Student: The target is the hydrogenase maturation factor HypA from Eubacteriales, and the binder is a 66-residue minibinder.

Target sequence: MHELSIVYELYRTVTQLAAEAGLHRVEAVRLQVGELSGVEGPYLRECWNAVVRDTPLRSTRLELEHLPAIAMCAHCAHLYAHLACARTCPRCGSHDHLILSGRQFLIDRIEGY

Starting design: DEVVEREERRYKKEDPARGVTLYLTATYERFADGRIRLDFPLRFASAEDANVPLWIFGPKGFREIQ

Structure prediction before any mutation:
């Protein structure tokens, strides 16, 4: 139950961050979800709703930002959207690459009163 | 909405394996209507991974959280 464990940690972290910042009510939490993170957004949202239902975060909006995997071409150093470009550098056609981004799953904004 | 209080923390993280340097900023903003917005340094960085620290603003200013 990968997403459920993630959501319990997310709930704890948001609660801690809100308390440290003096937030009385968390209105929104924004997450970055990389396409290589292994996290399925719709299932994550379902798990979130179930976990927060009987908590102070029950009305908190969970905003998900999908982030593509970014590769750097090993031959020409061009940065490109790895999966959107079919794992192929659009500049030189090489398949050799280093994945630089897209494995993240993280909180990038908390907003409230 | 007018920002009436703003704090930021900037840091540099080098990633020699990827040959990049990340410049990251954590931001706390409080608005005139009382709203607080916390922005964290992990916003869409091309060389980002889970080891980049999280920062939070509290009564003693910014501090790193694990």
């Amino acid at each position: 139950m990968h997403e459920l464990s993630i959501v319990y940690e997310l709930y704890r972290t948001v609660t801690q961050l809100a308390a440290e910042a003096g937030l009385h009510r968390v209105e929104a939490v924004r997450l970055q979800v990389g396409e290589l993170s292994g996290v399925e957004g719709p299932y994550l949202r379902e798990c979130w709703n179930a976990v927060v239902r009987d908590t102070p975060l029950r009305s908190t909006r969970l905003e998900l930002e999908h982030l593509p995997a970014i590769a750097m071409c090993a031959h020409c150093a061009h940065l490109y959207a790895h999966l959107a470009c079919a794992r192929t550098c659009p500049r030189c056609g090489s398949h050799d690459h280093l994945i630089l981004s897209g494995r993240q799953f993280l909180i990038d904004r908390i907003e409230g009163y | 909405d007018e920002v009436v209080e703003r704090e930021e923390r900037r840091y540099k993280k080098e990633d020699p394996a990827r040959g990049v340097t990340l410049y990251l900023t954590a931001t706390y903003e409080r608005f005139a209507d009382g709203r607080i917005r916390l922005d964290f340094p992990l916003r869409f960085a091309s060389a980002e991974d889970a080891n980049v620290p999280l920062w939070i603003f509290g009564p003693k200013g910014f501090r790193e959280i694990q």

How does this design sit on HypA?

Tutor: Every structure and every effect on binding we discuss is computed, not measured. The binder's third strand pairs with the target's last strand, with backbone hydrogen bonds from binder Ile36, Leu38 and the loop residue Phe40 to target Gly112, Ile110 and Asp108. Their side chains meet a hydrophobic patch made of target Leu17, Ala21, Leu23, Ile107 and Ile110. Binder Arg35 and Arg37 form salt bridges with target Glu111, and binder Asp39 with target Arg109. This is our first incumbent, the design from which candidates are made until one outranks it.

Student: What happens with Arg18Pro, Arg37Phe and Phe44Tyr in the binder?

Tutor: That candidate ranks far lower, and it cannot be placed reliably on the target. Phenylalanine cannot keep Arg37's salt bridge with target Glu111, which may contribute. The other two positions only graze the target in the incumbent, though proline could disturb the binder's own loop.

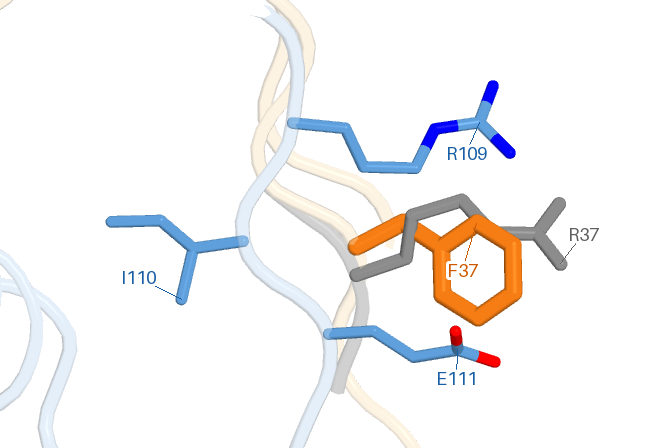
Arg37Phe beside target Arg109 and Glu111, with the old side chain gray, the new one orange and target residues blue. These views use one predicted model apiece and draw its polar contacts as dashes; the text follows the consensus of the predictions, so the two can differ.

Student: And Arg35Ala, Arg37Met and Ser46Thr?

Tutor: They are predicted to be damaging. No dependable pose emerges, but both binder arginines that paired with target Glu111 are gone. Plausibly, neutral side chains are poor partners for that acidic spot.

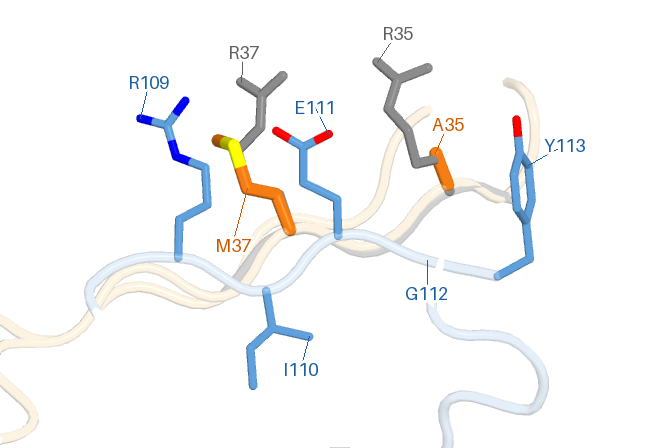
Arg37Met and Arg35Ala along target Arg109 to Tyr113.

Student: How about Asp33Glu, Phe40Val and Gly58Arg?

Tutor: This one comes out behind in the prediction. Valine keeps the backbone bond to target Asp108 but loses the ring's packing, including against target Leu17, Ile107 and Ile110, probably because it is too short. The pose shifts, and binder Arg58 gains a salt bridge to target Glu20 while binder Arg63 loses its own.

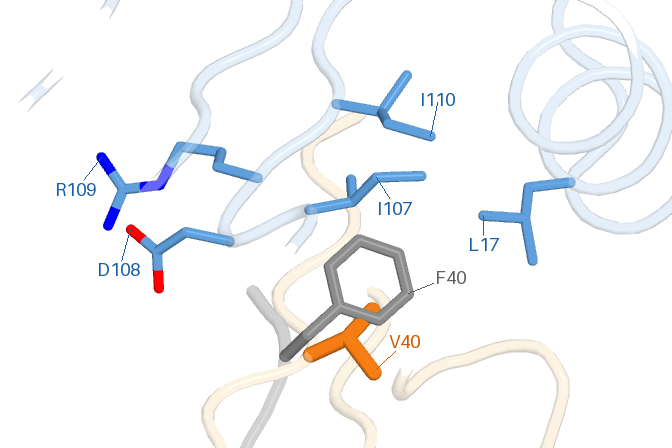
Phe40Val among target Leu17, Ile107 and Ile110.

Student: What do Arg37His, Leu38Glu and Phe40Met do?

Tutor: The candidate is predicted to bind worse, and its placement is uncertain. Binder Leu38 rested on target Ala21 and Ile110, where burying a carboxylate should be costly. The arginine facing target Glu111 and the ring at binder position 40 also go, so the blame cannot be divided.

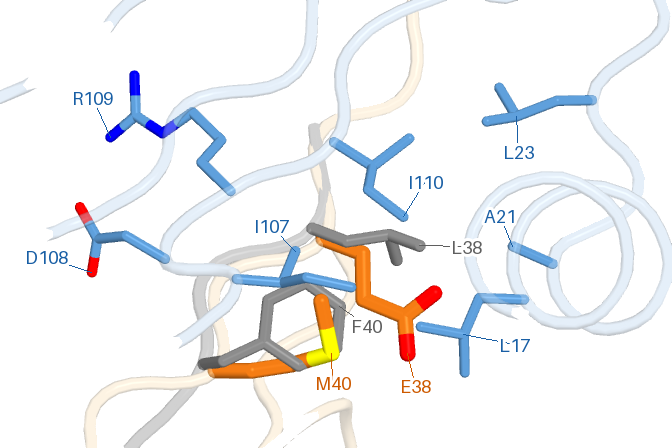
Phe40Met and Leu38Glu near target Leu17, Ala21 and Ile110.

Student: Suppose the substitutions are Arg35Asn, Phe40Ile and Glu48Asp.

Tutor: The set is computed to be unfavorable, with no trustworthy pose. Asparagine lacks the charge that paired with target Glu111. Isoleucine is hydrophobic, but like valine it branches next to the backbone and may fit poorly where the flat ring lay.

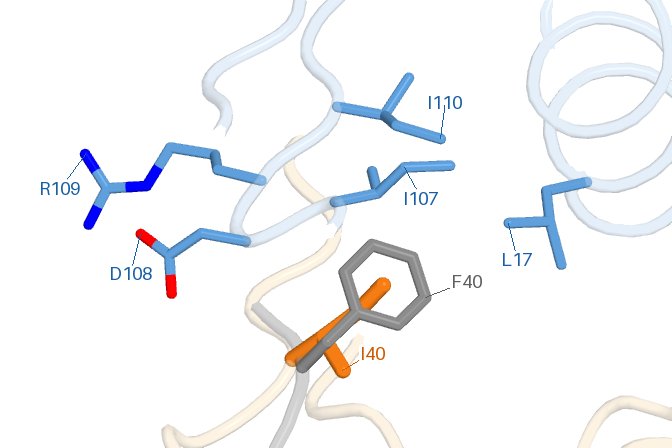
Phe40Ile beside target Leu17 and Ile107 to Ile110.

Student: What about Asp33Ile, Arg35Tyr and Leu38Gln?

Tutor: They come out far behind in the prediction. The new contacts are unresolved, but I would suspect the polar amide replacing leucine against target Ala21 and Ile110, along with the missing charge opposite target Glu111.

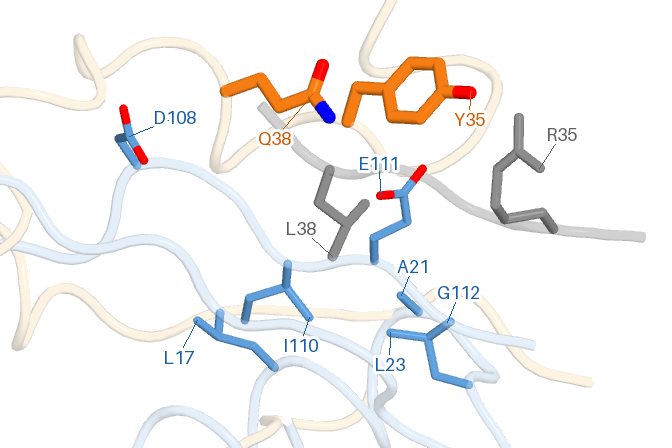
Leu38Gln and Arg35Tyr laid onto the incumbent's pose, near target Ala21, Ile110 and Glu111.

Student: And Tyr28Leu, Arg35Met and Leu38Phe?

Tutor: That candidate ranks lower and finds no convincing position. Phenylalanine keeps binder position 38 hydrophobic, but may be too bulky for the space by target Ala21 and Ile110. Binder Arg35's salt bridge and Tyr28's light touch on target Ala21 are also at stake.

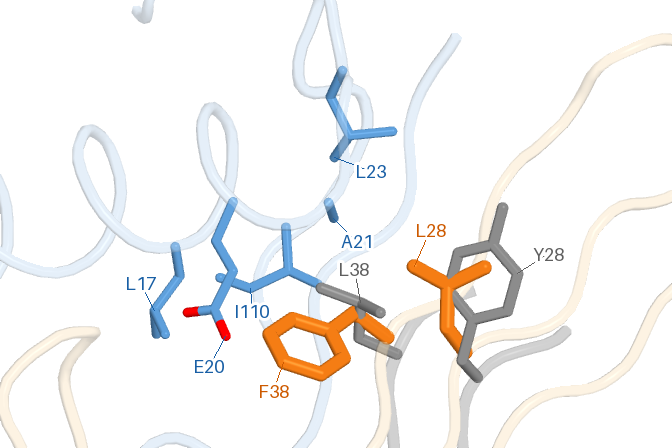
Leu38Phe and Tyr28Leu around target Ala21 and Ile110.

Student: How do Ile36Leu, Phe40Trp and Phe44Tyr fare?

Tutor: They are predicted to be tolerated, ranking about level, so the incumbent stays. Binder Leu36 still meets target Leu23. Tryptophan preserves phenylalanine's packing and adds a hydrogen bond to the backbone of target Ile107, while binder Tyr44 settles against target Leu100. There seems to be room for a larger ring at position 40, although binder Leu38 loses touch with target Ala21.

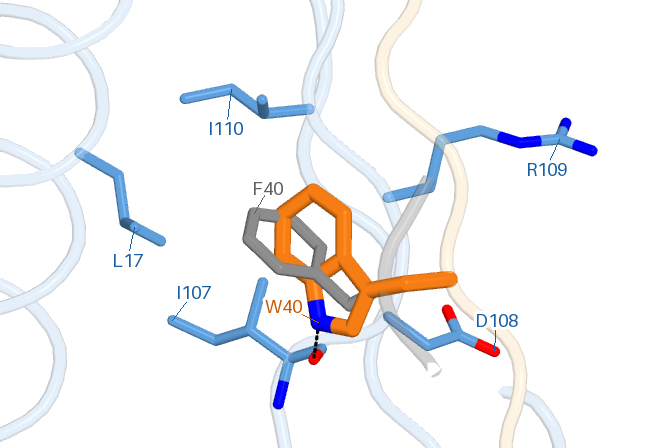
Phe40Trp with target Leu17, Ile107 and Asp108.

Student: What follows from Ala17Val, Asp39Ile and Ser46Gln?

Tutor: Binding is predicted to be worse. Isoleucine lies against target Arg109 but cannot replace aspartate's salt bridge to it. The binder also shifts, breaking the bridge from its Arg35 to target Glu111. Since the other substituted positions have little target contact, lost charge pairing is a reasonable explanation.

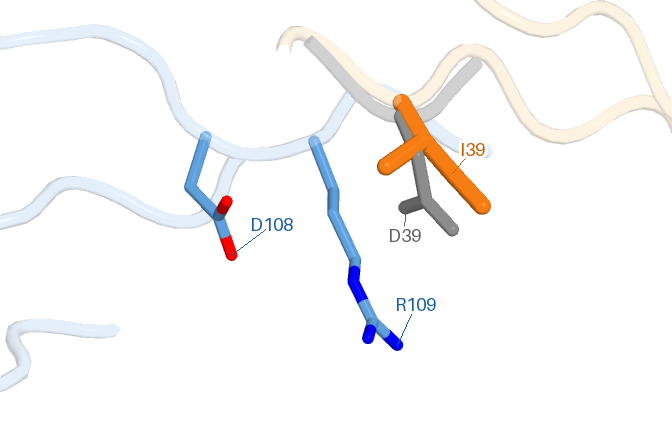
Asp39Ile next to target Asp108 and Arg109.

Student: And Asp33Glu, Arg35Lys and Phe40Leu?

Tutor: The ranking is essentially unchanged, and the incumbent remains. Lysine stays against target Tyr113 without bridging to Glu111. Leucine keeps the backbone bond and packs only on target Ile107, but in the shifted pose binder Leu38 reaches target Leu17 and binder Tyr28 reaches target Ala21. That may compensate, so a ring at position 40 appears dispensable here.

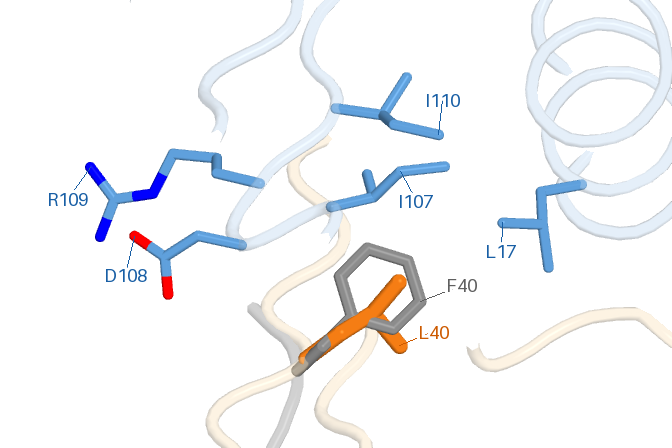
Phe40Leu near target Leu17, Ile107 and Ile110.

Student: What of Gly34Phe, Ile36Gln and Leu38Tyr?

Tutor: Together they are computed to be highly unfavorable, leaving the pose undetermined. Glutamine puts a polar group where isoleucine met target Leu23, tyrosine may crowd target Ala21 and Ile110, and replacing glycine may strain the start of the binder's strand.

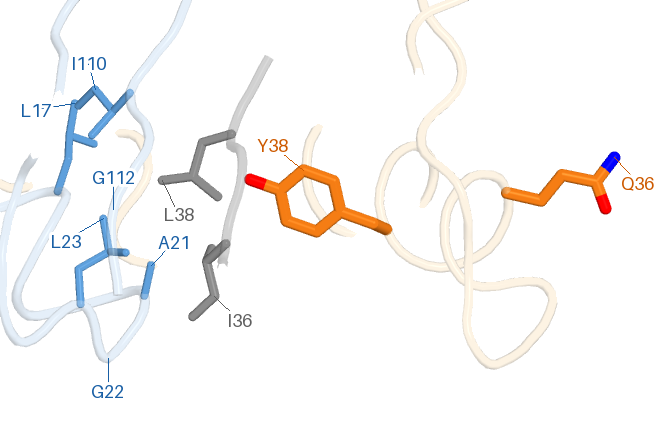
Leu38Tyr and Ile36Gln laid onto the incumbent's pose, by target Ala21, Leu23 and Ile110.

Student: How about Asp49Pro, Asn51Asp and Val52Ala?

Tutor: This candidate ranks higher and becomes the incumbent, so all three carry forward. None of these loop positions had a steady target contact. Now the backbone of binder Pro49 hydrogen-bonds to target Arg103, and binder Glu48 bonds to the backbones of target Ile99 and Arg103. The pose shifts, costing binder Phe40 some packing. Proline may stiffen the loop usefully, but its effect is not isolated.

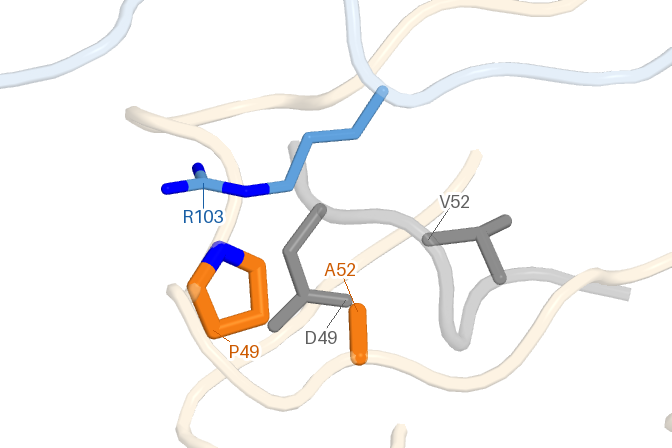
Asp49Pro and Val52Ala near target Arg103, with the old binder laid onto the new pose.

Student: From there, what do Arg37Gln, Ala50Leu and Phe57Tyr do?

Tutor: They are predicted to be damaging. Glutamine still touches target Arg109 and removes the close approach of like charges, but gives up the salt bridge to target Glu111. Binder Glu48 also loses its bonds to the target backbone as the pose moves. Those losses may outweigh any relief of repulsion.

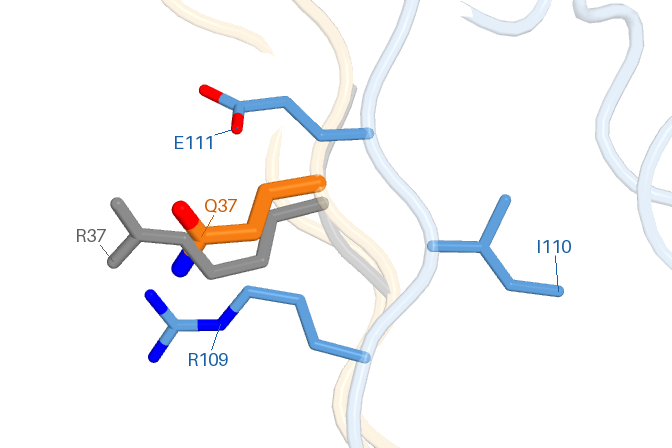
Arg37Gln opposite target Arg109 and Glu111.

Student: And Gly34Leu, Ile36Thr and Glu48Tyr?

Tutor: The candidate is predicted to bind far worse, with no reliable arrangement to inspect. Threonine offers target Leu23 less hydrophobic surface, and tyrosine may not fit where glutamate nestled against target Ser101 and Arg103. Binder Gly34 again gains a side chain, another possible cause.

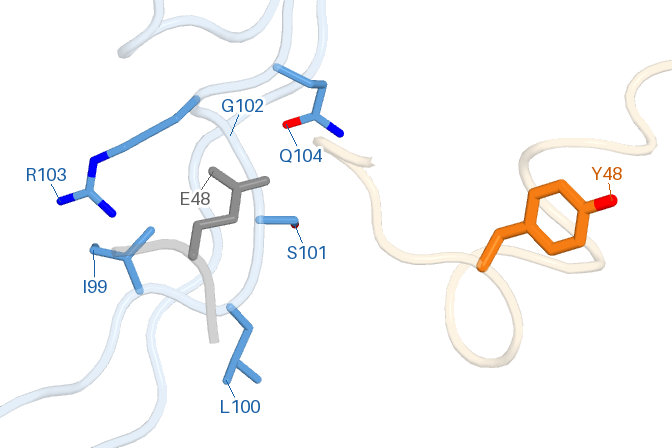
Glu48Tyr laid onto the incumbent's pose, beside target Ile99 to Gln104.

Student: What happens with Ile56Val, Phe57Tyr and Gln66Phe?

Tutor: That set ranks lower. In the incumbent, binder Ile56 packs against target Leu10, Thr13 and Ile107. The smaller valine holds no steady contact, nor do the other new residues, and the binder's loop loses hydrogen bonds to target Ile99 and Arg103. Trimming that hydrophobic side chain may help unseat the region.

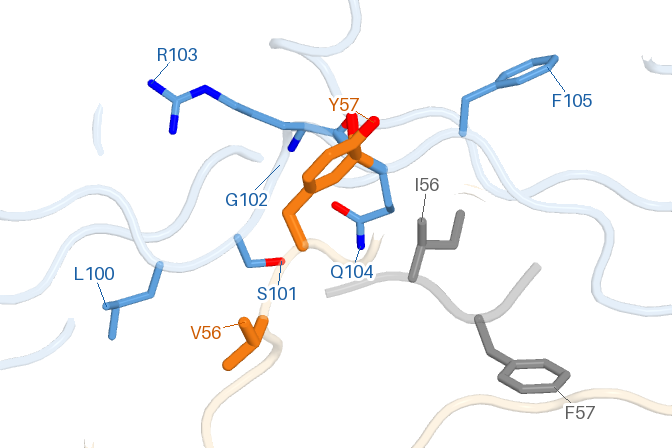
Ile56Val and Phe57Tyr with target Leu100 to Phe105, the old binder laid onto the new pose.

Student: How do Tyr28Trp, Gly34Ile and Ala50Tyr compare?

Tutor: They fall far behind in the prediction, and the pose is too uncertain for contacts to explain why. All add bulk, including where binder Tyr28 met target Ala21. Each candidate replacing binder Gly34 has dropped steeply, hinting that the backbone needs glycine there.

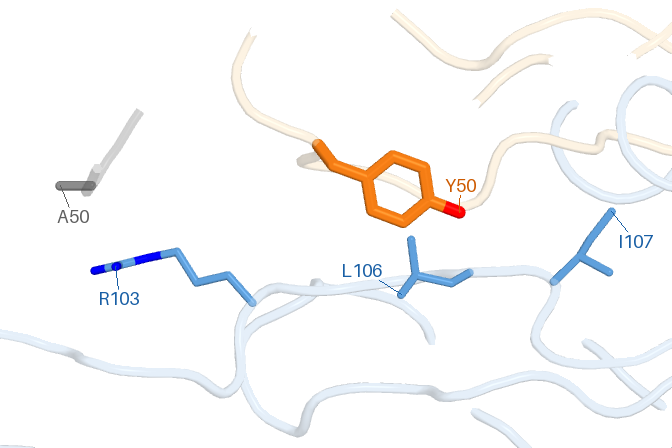
Ala50Tyr laid onto the incumbent's pose, near target Arg103, Leu106 and Ile107.

Student: What about Leu38Asn, Glu48Pro and Ile56Met?

Tutor: The combination is computed to be unfavorable. Asparagine holds on to target Ile110 but loses Leu17 and Ala21, as might be expected of a polar replacement. Proline, lacking a backbone NH, keeps none of glutamate's contacts, and methionine leaves isoleucine's hydrophobic site, merely brushing target Leu106.

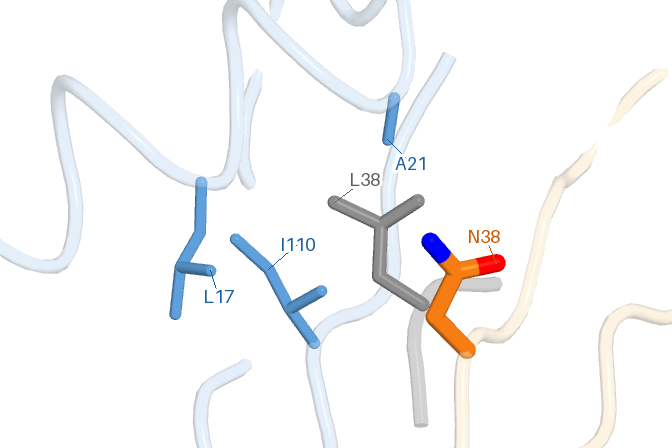
Leu38Asn among target Leu17, Ala21 and Ile110.

Student: And Phe40Tyr, Phe44Gln and Ala52Ile?

Tutor: This candidate ranks far higher and takes over as incumbent with all three. Tyrosine keeps phenylalanine's contacts with target Leu17, Ile107 and Ile110, glutamine makes no steady contact, and isoleucine only skims target Arg103, so the substituted residues' contacts don't explain the gain. A change of pose may: binder Pro49 now meets target Leu100, and binder Asp51 meets target Ile99 and Arg103. Binder Glu48 loses its bonds to the target backbone, so those appear replaceable.

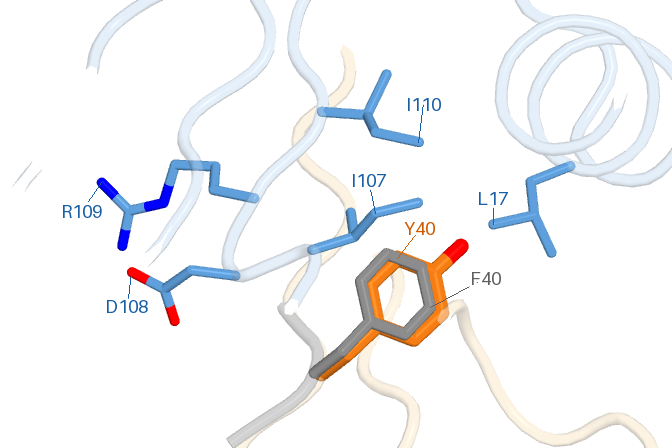
Phe40Tyr against target Leu17, Ile107 and Ile110.

Student: What do Arg35Lys, Leu38Gln and Leu42Asp do to that design?

Tutor: They are predicted to be severely damaging. Lysine loses arginine's salt bridge, now with target Glu27, and its hydrogen bond to target Tyr113. Aspartate abandons leucine's packing on target Leu106. Glutamine keeps its position's contacts and even bonds to the backbone of target Leu17, but binder Tyr40 comes away from target Leu17 and Ile110. New polar contacts apparently fail to repay the lost packing.

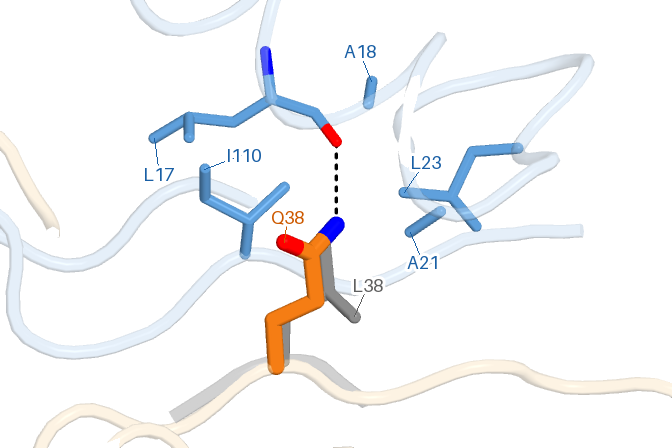
Leu38Gln near target Leu17, Ala21 and Ile110.

Student: Which design is best overall?

Tutor: The one carrying Phe40Tyr, Phe44Gln, Asp49Pro, Asn51Asp and Val52Ile, the last by way of alanine. It ranks far higher than the start, and its interface is predicted with confidence.

Final design: DEVVEREERRYKKEDPARGVTLYLTATYERFADGRIRLDYPLRQASAEPADIPLWIFGPKGFREIQ

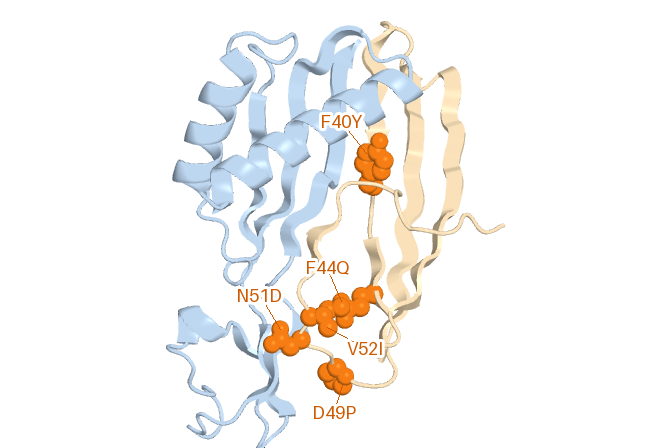
The final complex, with the target pale blue, the binder pale orange and side chains that differ from the start as orange spheres.

Student: So what does this target want from a binder?

Tutor: The substitutions come in groups, so lessons about single positions are inferences. The predictions favor backbone pairing supported by fitted hydrophobic side chains: isoleucine or leucine at binder position 36, and leucine at 38 and 42. Position 40 suits an aromatic ring, tyrosine in the best design, with leucine tolerated. Alongside, they favor binder Arg35, Arg37 and Asp39 facing target Glu27, Glu111 and Arg109.

In the best model, binder Pro49 rests on target Leu100 and binder Asp51 pairs with target Arg103. Binder Leu54 and Ile56 add backbone bonds along target Arg103 to Ile107, while binder Trp55 and Phe57 cover target Phe105 and helix residues including Ile6 and Leu10, though no candidate tests positions 54 or 55.

The predictions disfavor polar residues at binder positions 36, 38 and 42, rings at 38, valine or isoleucine at 40, a shortened Ile56, bulk in place of Gly34, and removing the charges at 35, 37 or 39.